# Fitting a nanobody to the helical face of a Lactobacillales antitoxin

The starting design is a 120-residue nanobody that lays its CDR loops across a mostly helical surface of its target, the antitoxin component of a Lactobacillales toxin-antitoxin system. Every structure here is predicted, and every change in binding is computed from those structures rather than measured.

Target sequence: MVNFKEELMELLVDLLGILSEHKQRHNVNYFIETLKNMIAIIQNIENLEIPNECIEQLRKMYKSMFFPRDGLSDFYILDSDATYMTKCNTQFSSLLNRIDALLEE

Starting nanobody: QVQLQESGGGLVQAGGSLRLSCAASGSNFVIVYMGWYRQAPGKEREQVAGINSRGLPKYADSVKGRFTISRDNDTVYLQMNSLKPEDTAVYYCAAEVVILTPDAEYESYWGQGTQVTVSS

Predicted structure:
């Protein structure tokens, strides 16, 4: 059974990978840098559990990526295969929602 | 510092099947995408199939319905059925990974290739 810290790390790494694979412009750079910093915070926690102060910091960092018009919720994965593109973006949205749910708990 | 080890290539008659495997090894990495590519003599390398970290597969039109990609942790498989002489090529495994250093680097790695030959 995956604990909270392990699940959050896995999801953040997955998100970093997706954004790195589909990077385009400076808006992606902010997301990538923010995710790298969040991962670093989790990596430096020696305990199995994340302290509440760190969770609040991670939550603020995560939410900072959802600014209007060019934020993470407006990011869209493009592919010439329309069926693949739709499924890929559905997975992306589910990933964002799961991270948000973990950080709001 | 990820190494990819391919296996499963060989010679097969048209209509036959082969199963390719690619195992990733190393330390402190997470694979976010794995794929199979092929290159026939005199042609450009093309993607055959890929699978992302969430298990979503993608296939080239020329192999849809005949090839199946699957993933088990850091190993990816390509089941190739109903093989045709046109499938003859060197098949390469590739992985896109995040290296879990303090800076979380994104890197791409390739295998050395395995020959698949389909005789008529």
């Amino acid at each position: 059974m995956v604990n909270f810290k392990e699940e959050l790390m896995e999801l953040l790494v997955d998100l970093l990978g997706i954004l790195s694979e589909h990077k385009q412009r400076h808006n992606v750079n902010y997301f990538i840098e923010t995710l790298k910093n969040m991962i670093a915070i989790i990596q430096n926690i020696e305990n199995l559990e994340i302290p509440n102060e760190c969770i609040e910091q991670l939550r603020k960092m995560y939410k900072s990526m959802f600014f209007p018009r060019d934020g993470l919720s407006d990011f869209y994965i493009l592919d010439s295969d329309a069926t693949y593109m739709t499924k890929c973006n559905t997975q992306f949205s589910s990933l964002l929602n799961r991270i948000d749910a973990l950080l709001e708990e | 510092q990820v190494q990819l080890q391919e296996s499963g290539g060989g010679l097969v008659q048209a209509g036959g099947s082969l199963r390719l495997s690619c195992a990733a090894s190393g330390s402190n990495f997470v694979i976010v995408y794995m794929g199979w590519y092929r290159q026939a003599p005199g042609k450009e390398r093309e993607q055959v199939a890929g699978i992302n970290s969430r298990g979503l597969p993608k296939y080239a039109d020329s192999v849809k319905g005949r090839f199946t990609i699957s993933r088990d942790n850091d190993t990816v498989y390509l089941q190739m059925n109903s093989l045709k002489p046109e499938d003859t090529a060197v098949y390469y495994c590739a992985a896109e990974v995040v290296i879990l250093t303090p800076d979380a680097e994104y890197e791409s790695y390739w295998g050395q290739g395995t020959q698949v030959t389909v005789s008529s």

Numbering runs sequentially along each chain and follows no antibody scheme.

In CDR1, V30 and V32 rest on the target's V13 and G17. In CDR2, N52 hydrogen-bonds to target Q91, S53 to target D14, and R54 reaches both. Binder L56 lies against target Y84, K87, C88 and Q91, while binder K58 and framework K64 pair with D79 and D81 in a target loop. CDR3 brings V98, L100 and Y106 to the target helix running from V13 to E21 and to nearby Q43.

## Trial 1: N52->Y + L100->Y

With N52->Y in CDR2 and L100->Y in CDR3, the nanobody is predicted to bind more weakly than the starting design. Originally N52 hydrogen-bonds to target Q91, and L100 has a backbone hydrogen bond to target Q43. The variant cannot be placed reliably. Either ring might crowd its site, but the two effects cannot be separated, and neither mutation is kept.

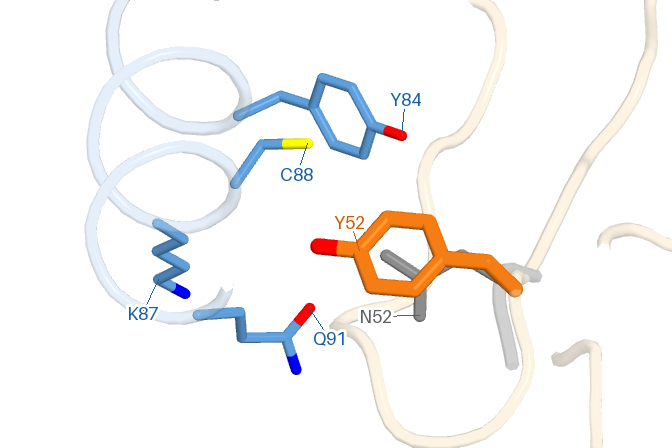
N52->Y laid onto the earlier design's pose, with the old side chain gray, the new one orange, and target Y84, K87, C88 and Q91 blue. Only one of the repeated predictions is pictured each time, with dashes for its possible hydrogen bonds; the text goes by what most predictions agree on, which may be fewer bonds.

## Trial 2: L56->M

L56->M in CDR2 is expected to hurt. Leucine nestles among target Y84, K87, C88 and Q91, whereas the methionine variant yields no trustworthy pose. Both side chains are hydrophobic, so this patch may care about shape, preferring leucine's fork to a longer, floppier chain. The starting design stays.

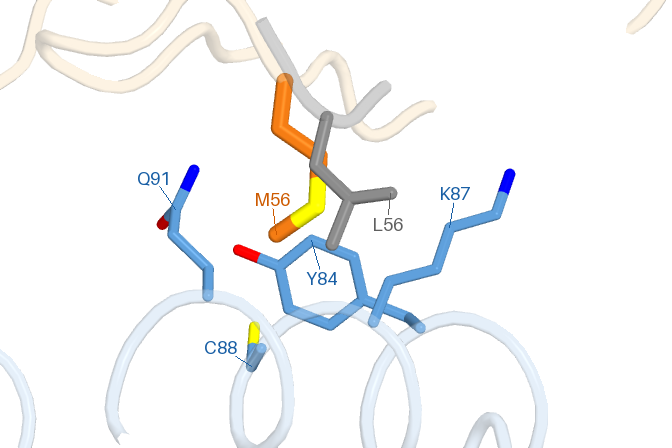
L56->M beside target Y84, K87, C88 and Q91.

## Trial 3: V30->K

Predicted binding is stronger with V30->K in CDR1. Lysine leans on target V13 just as valine does, so the contacts alone do not explain the gain. A positive charge may suit a helix that carries E10 and D14, although no salt bridge appears. This variant becomes the best design so far.

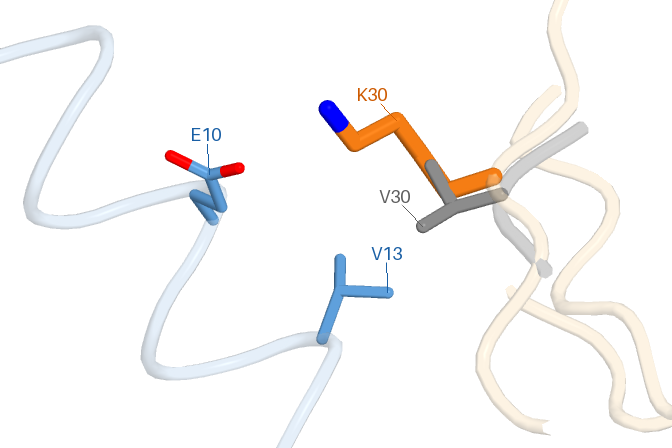
V30->K with target E10 and V13.

## Trial 4: R54->L

R54->L in CDR2 is predicted to be tolerated, with no clear change in binding. Arginine forms a salt bridge with target D14 and meets target Q91 through packing and a backbone hydrogen bond. Leucine instead lies against target I18, C88 and Q91.

Its neighbours adjust too. Binder K30 pairs with target E10, binder S53 gains a hydrogen bond to the backbone of target D14, and binder N52 switches from target Q91 to Y84, which binder L56 stops touching. The new contacts plausibly offset the lost ones. R54 is retained.

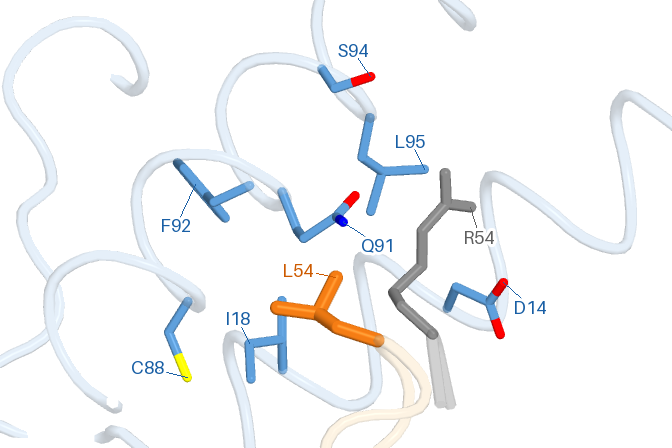
R54->L among target residues including D14, I18, C88 and Q91.

## Trial 5: E105->W

E105->W in CDR3 leaves predicted binding about the same. In the best design so far, glutamate forms a salt bridge with target K36, while tryptophan finds no lasting partner. That ion pair may be worth little, as is common when charges remain exposed to water. The mutation is not adopted.

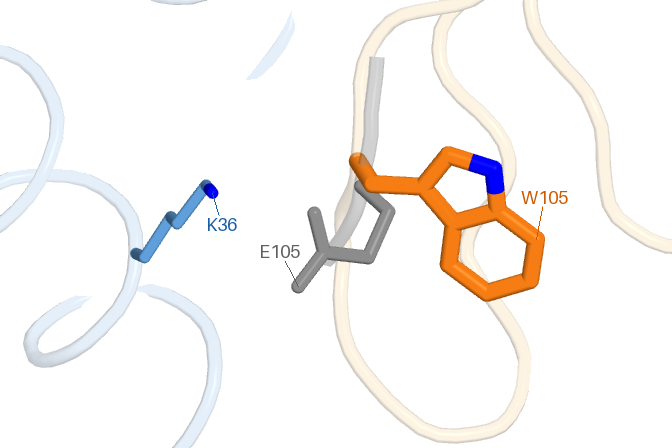
E105->W and target K36.

## Trial 6: Y106->W

The variant carrying Y106->W in CDR3 is predicted to bind more weakly. Tyrosine covers target G17 and S20, and tryptophan extends that footprint to L16. Elsewhere, binder R54 adds packing against target D14, and binder E105 loses its salt bridge to target K36. Since that bridge looks dispensable in trial 5, an awkward fit of the larger ring may be the better explanation. Tyrosine stays.

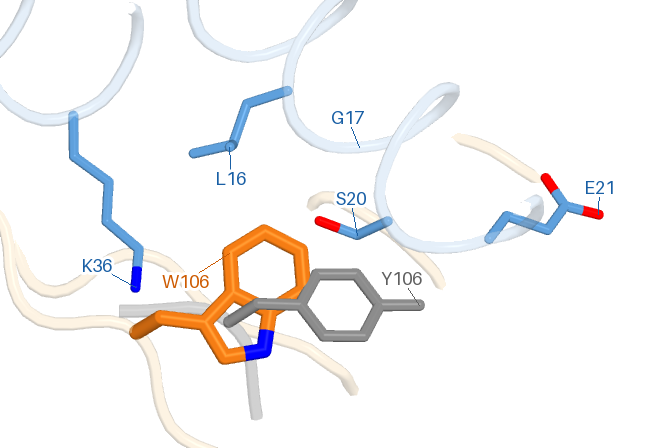
Y106->W with target L16, G17, S20, E21 and K36.

## Trial 7: L56->D + L100->F

Together, L56->D and L100->F are predicted to be severely damaging. Beforehand, L56 sits in the target patch around Y84 and C88, and L100 has its backbone hydrogen bond to target Q43. Afterwards there is no dependable pose to inspect. Pressing a carboxylate into a site that accommodates leucine is probably costly, though the phenylalanine may contribute. Both are dropped.

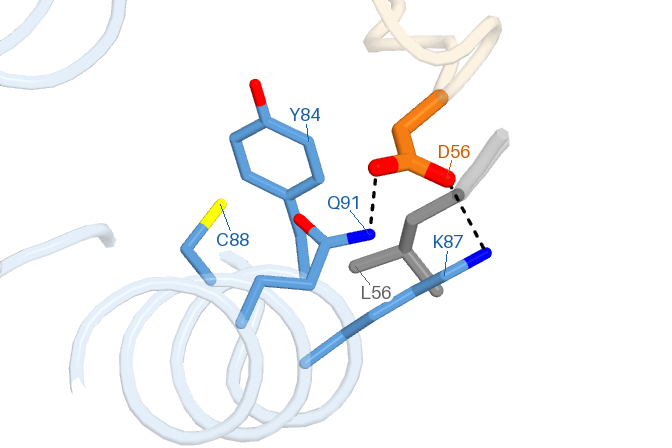
L56->D near target Y84, K87, C88 and Q91.

## Trial 8: L56->I + Y106->K

Predicted binding is weaker with L56->I + Y106->K. Isoleucine keeps target Y84, K87 and Q91 but loses C88, and lysine at 106 keeps target S20 but loses G17. Binder K30 picks up packing against target E10. Both mutated sites therefore cover less of the target, and either loss could matter. Neither mutation goes forward.

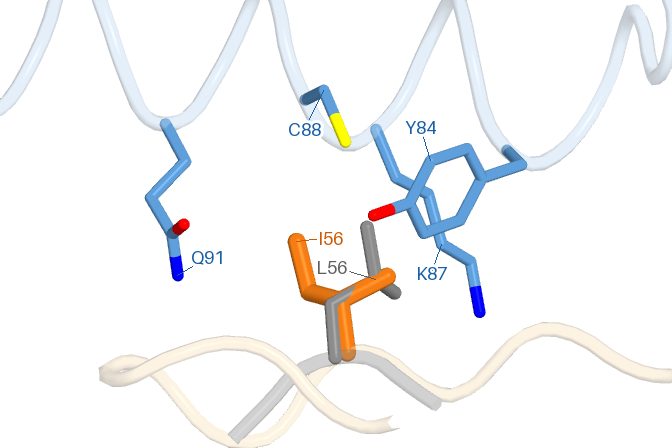
L56->I with target Y84, K87, C88 and Q91.

## Trial 9: L100->R

L100->R in CDR3 is expected to hurt badly. The leucine's hydrogen bond to target Q43 uses the backbone, which arginine could in principle supply, yet the variant has no convincing placement. With target V13 and I39 nearby, the surroundings may be too hydrophobic for a long, charged side chain. Leucine remains.

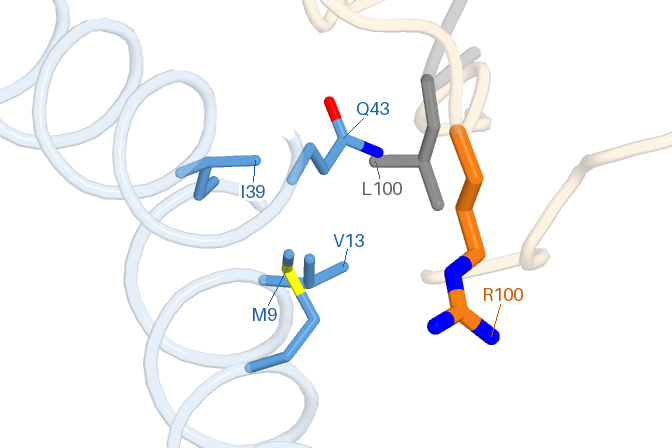
L100->R among target M9, V13, I39 and Q43.

## Trial 10: R54->T

With R54->T, the nanobody is predicted to bind far more weakly. Arginine links target D14 and Q91, and with threonine the complex is too uncertain to assign contacts. Given that leucine is tolerated, the likely problem is reach: threonine may be too short either to keep the polar contacts or to replace them with packing. R54 is kept.

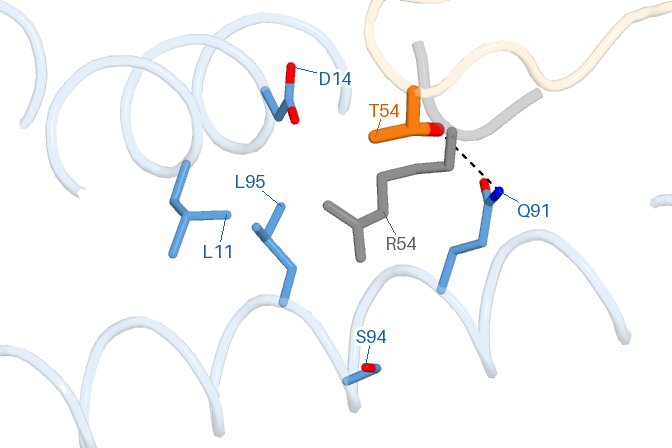
R54->T with target L11, D14, Q91, S94 and L95.

## Trial 11: K30->Y + D103->S

K30->Y in CDR1 with D103->S in CDR3 is predicted to be advantageous. Where lysine touches only target V13, tyrosine spreads across E10, V13 and D14, as a flat ring can along a helix. Binder position 103 has no persistent target contact before or after.

The ring is the visible explanation, but removing a negative charge could also help against this acidic target, and the trial does not separate the two. Both mutations enter the best design so far.

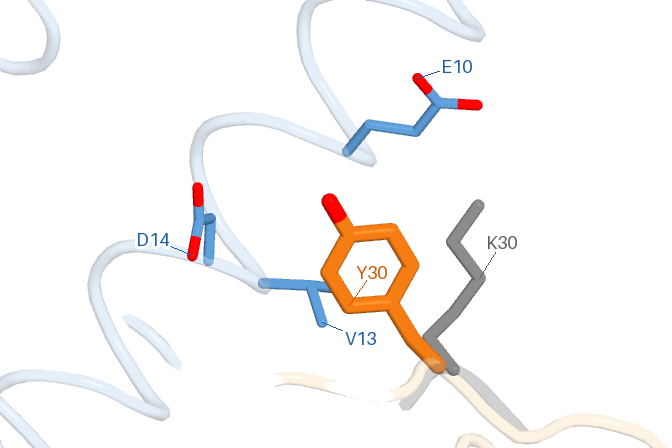
K30->Y beside target E10, V13 and D14.

## Trial 12: R54->S

Predicted binding is much weaker after R54->S. The design with arginine holds target D14 by a salt bridge and target Q91 by packing and a backbone hydrogen bond, but the serine variant cannot be positioned with confidence. This echoes threonine and supports the idea that a short polar side chain leaves the space between these helices unfilled. Arginine stays.

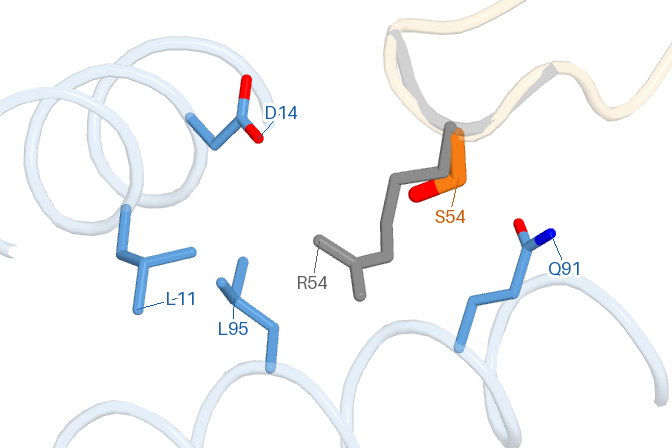
R54->S with target L11, D14, Q91 and L95.

## Trial 13: V32->Y + R54->L

Combining V32->Y with R54->L is predicted to be highly damaging. V32 normally sits on target G17 while R54 spans target D14 and Q91, and no reliable arrangement emerges once both change. R54->L alone is tolerated in trial 4, albeit in an earlier design, so suspicion falls on the tyrosine or on the combination. Glycine lets a partner approach a helix closely, perhaps leaving no room for a ring at binder position 32. Both are discarded.

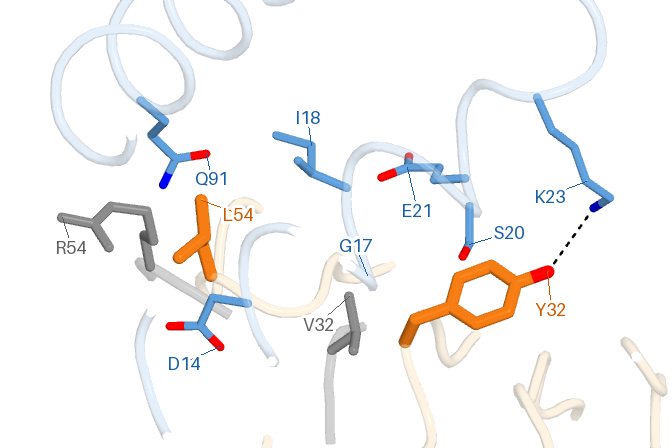
V32->Y + R54->L with target residues including D14, G17, I18, E21 and Q91.

## Trial 14: Y30->R + K58->N

Y30->R + K58->N is expected to hurt. Arginine keeps target V13 but gives up the tyrosine's packing against E10 and D14. In CDR2, asparagine at 58 still touches target Y84 but cannot reproduce the lysine's salt bridge with target D79. Either loss could account for the result, and the best design so far is unchanged.

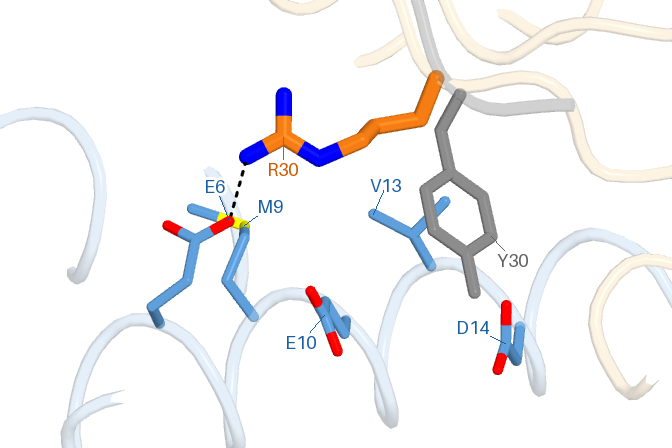
Y30->R with target E6, M9, E10, V13 and D14.

## Trial 15: V98->I

V98->I in CDR3 makes essentially no difference to predicted binding. Isoleucine preserves the valine's contacts with target V13 and L16 and also reaches G17, but binder L100 loses its backbone hydrogen bond to target Q43. The gain and the loss may simply cancel. Valine is retained.

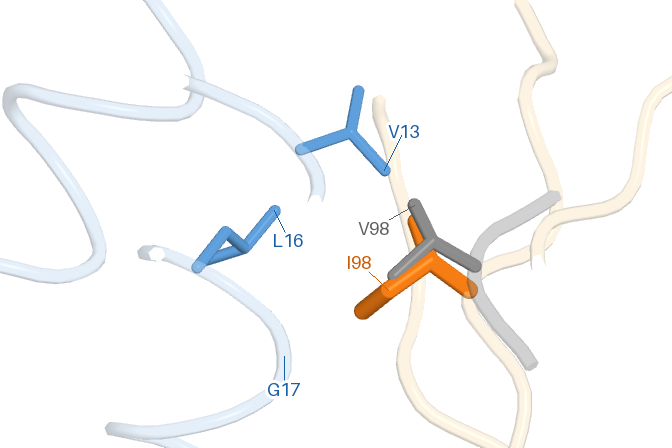
V98->I beside target V13, L16 and G17.

## Trial 16: E96->D

With E96->D in CDR3, the nanobody is predicted to bind more tightly. Glutamate has no consistent target contact, whereas aspartate lies against target E21. That brings like charges close, which would ordinarily be unfavorable. However, binder Y106 gains a hydrogen bond to the same E21, so the shorter side chain may let the loop settle in a way that outweighs the repulsion. The mutation is carried forward.

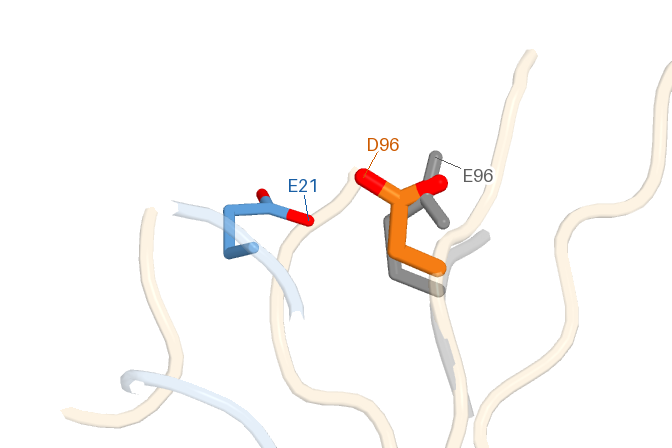
E96->D and target E21.

## Trial 17: Y30->R + S103->D

Y30->R + S103->D is predicted to be damaging. In the best design so far, Y30 now touches only target V13. Arginine keeps that contact and adds both packing and a salt bridge with target E10. Binder position 103 still has no stable partner, and binder D96 loses its packing against target E21.

The new salt bridge is evidently not enough. The cost could lie in the missing ring, the restored negative charge or the shift at D96. Neither mutation is kept.

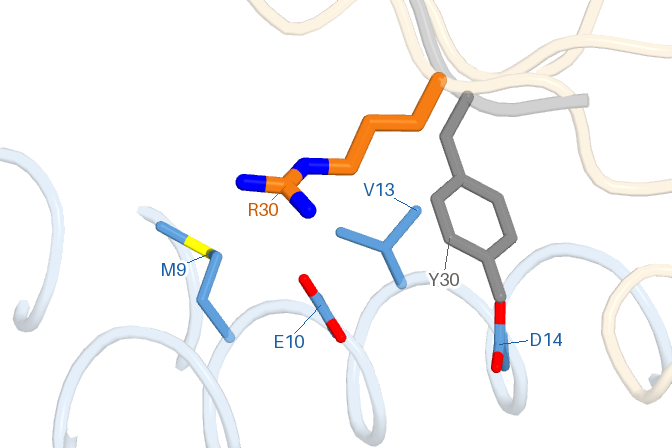
Y30->R near target M9, E10, V13 and D14.

## Trial 18: Y30->K + S53->T

Predicted binding is weaker with Y30->K + S53->T. Lysine retains target V13, adds packing against E10 and forms a salt bridge with D14. Threonine preserves the serine's hydrogen bond to target D14 and also presses against D14 and I18. These added contacts do not explain the decline, though loss of the ring or crowding by the new methyl group might. Both mutations are set aside.

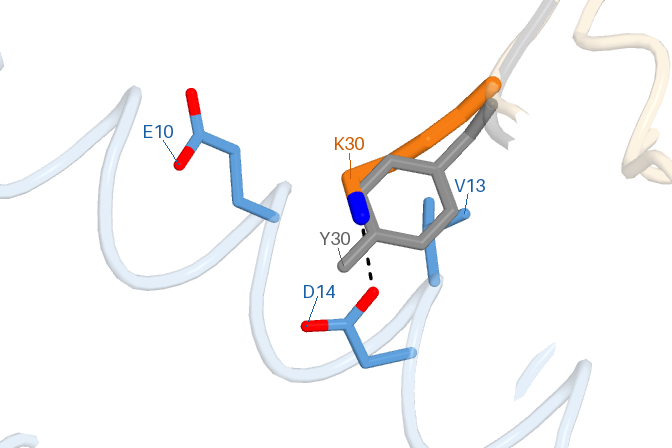
Y30->K with target E10, V13 and D14.

## The final design: V30->Y + E96->D + D103->S

The best design overall is the one from trial 16. It is predicted to bind far more tightly than the starting nanobody, with moderate confidence in the modelled interface.

Final nanobody: QVQLQESGGGLVQAGGSLRLSCAASGSNFYIVYMGWYRQAPGKEREQVAGINSRGLPKYADSVKGRFTISRDNDTVYLQMNSLKPEDTAVYYCAADVVILTPSAEYESYWGQGTQVTVSS

The CDR2 contacts are as they were at the start. Binder Y33, D96 and Y106 now gather around target E21, binder L100 rests on target V13, and binder A104 and E105 meet target I39 and K36, respectively.

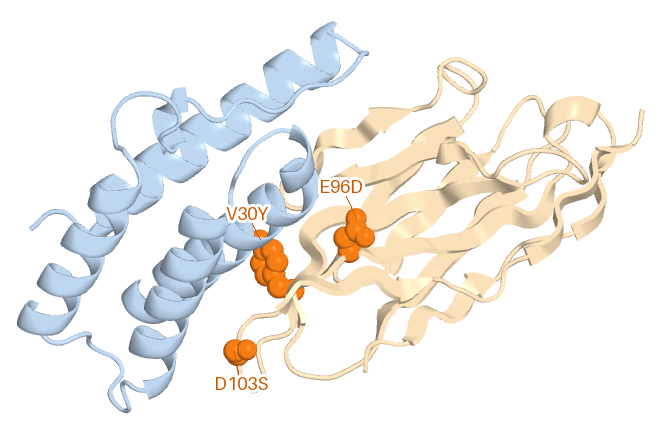
The whole final complex, with the target pale blue, the binder pale orange and the side chains that differ from the start as orange spheres.

## What this target wants from a binder

The predictions favor a CDR2 that spans the target helices bearing D14 and Q91. Binder position 54 appears to need reach: arginine serves, leucine is tolerated as a single change, and serine and threonine are strongly disfavored. At binder position 56, leucine is preferred even to methionine. Binder N52, S53 and K58 supply polar contacts that look worth preserving, although each is changed only alongside another mutation.

Along the target helix from E10 to E21, the predictions favor close packing. At binder position 30, lysine is preferred to valine, and tyrosine does better still when accompanied by serine at 103. Valine is the safer choice at 32, valine or isoleucine suits 98, and aspartate is preferred to glutamate at 96. Leucine at 100 and tyrosine at 106 fare better than every variant that replaces them.

The predictions argue against arginine at binder position 100 and tryptophan at 106 and, less directly, against a charge at 56 or large rings at 32, 52 and 100. They also give little reason to chase salt bridges, since the one at binder E105 appears dispensable and new ones at position 30 do not rescue their variants. A side chain that fits the helical surface seems to count for more.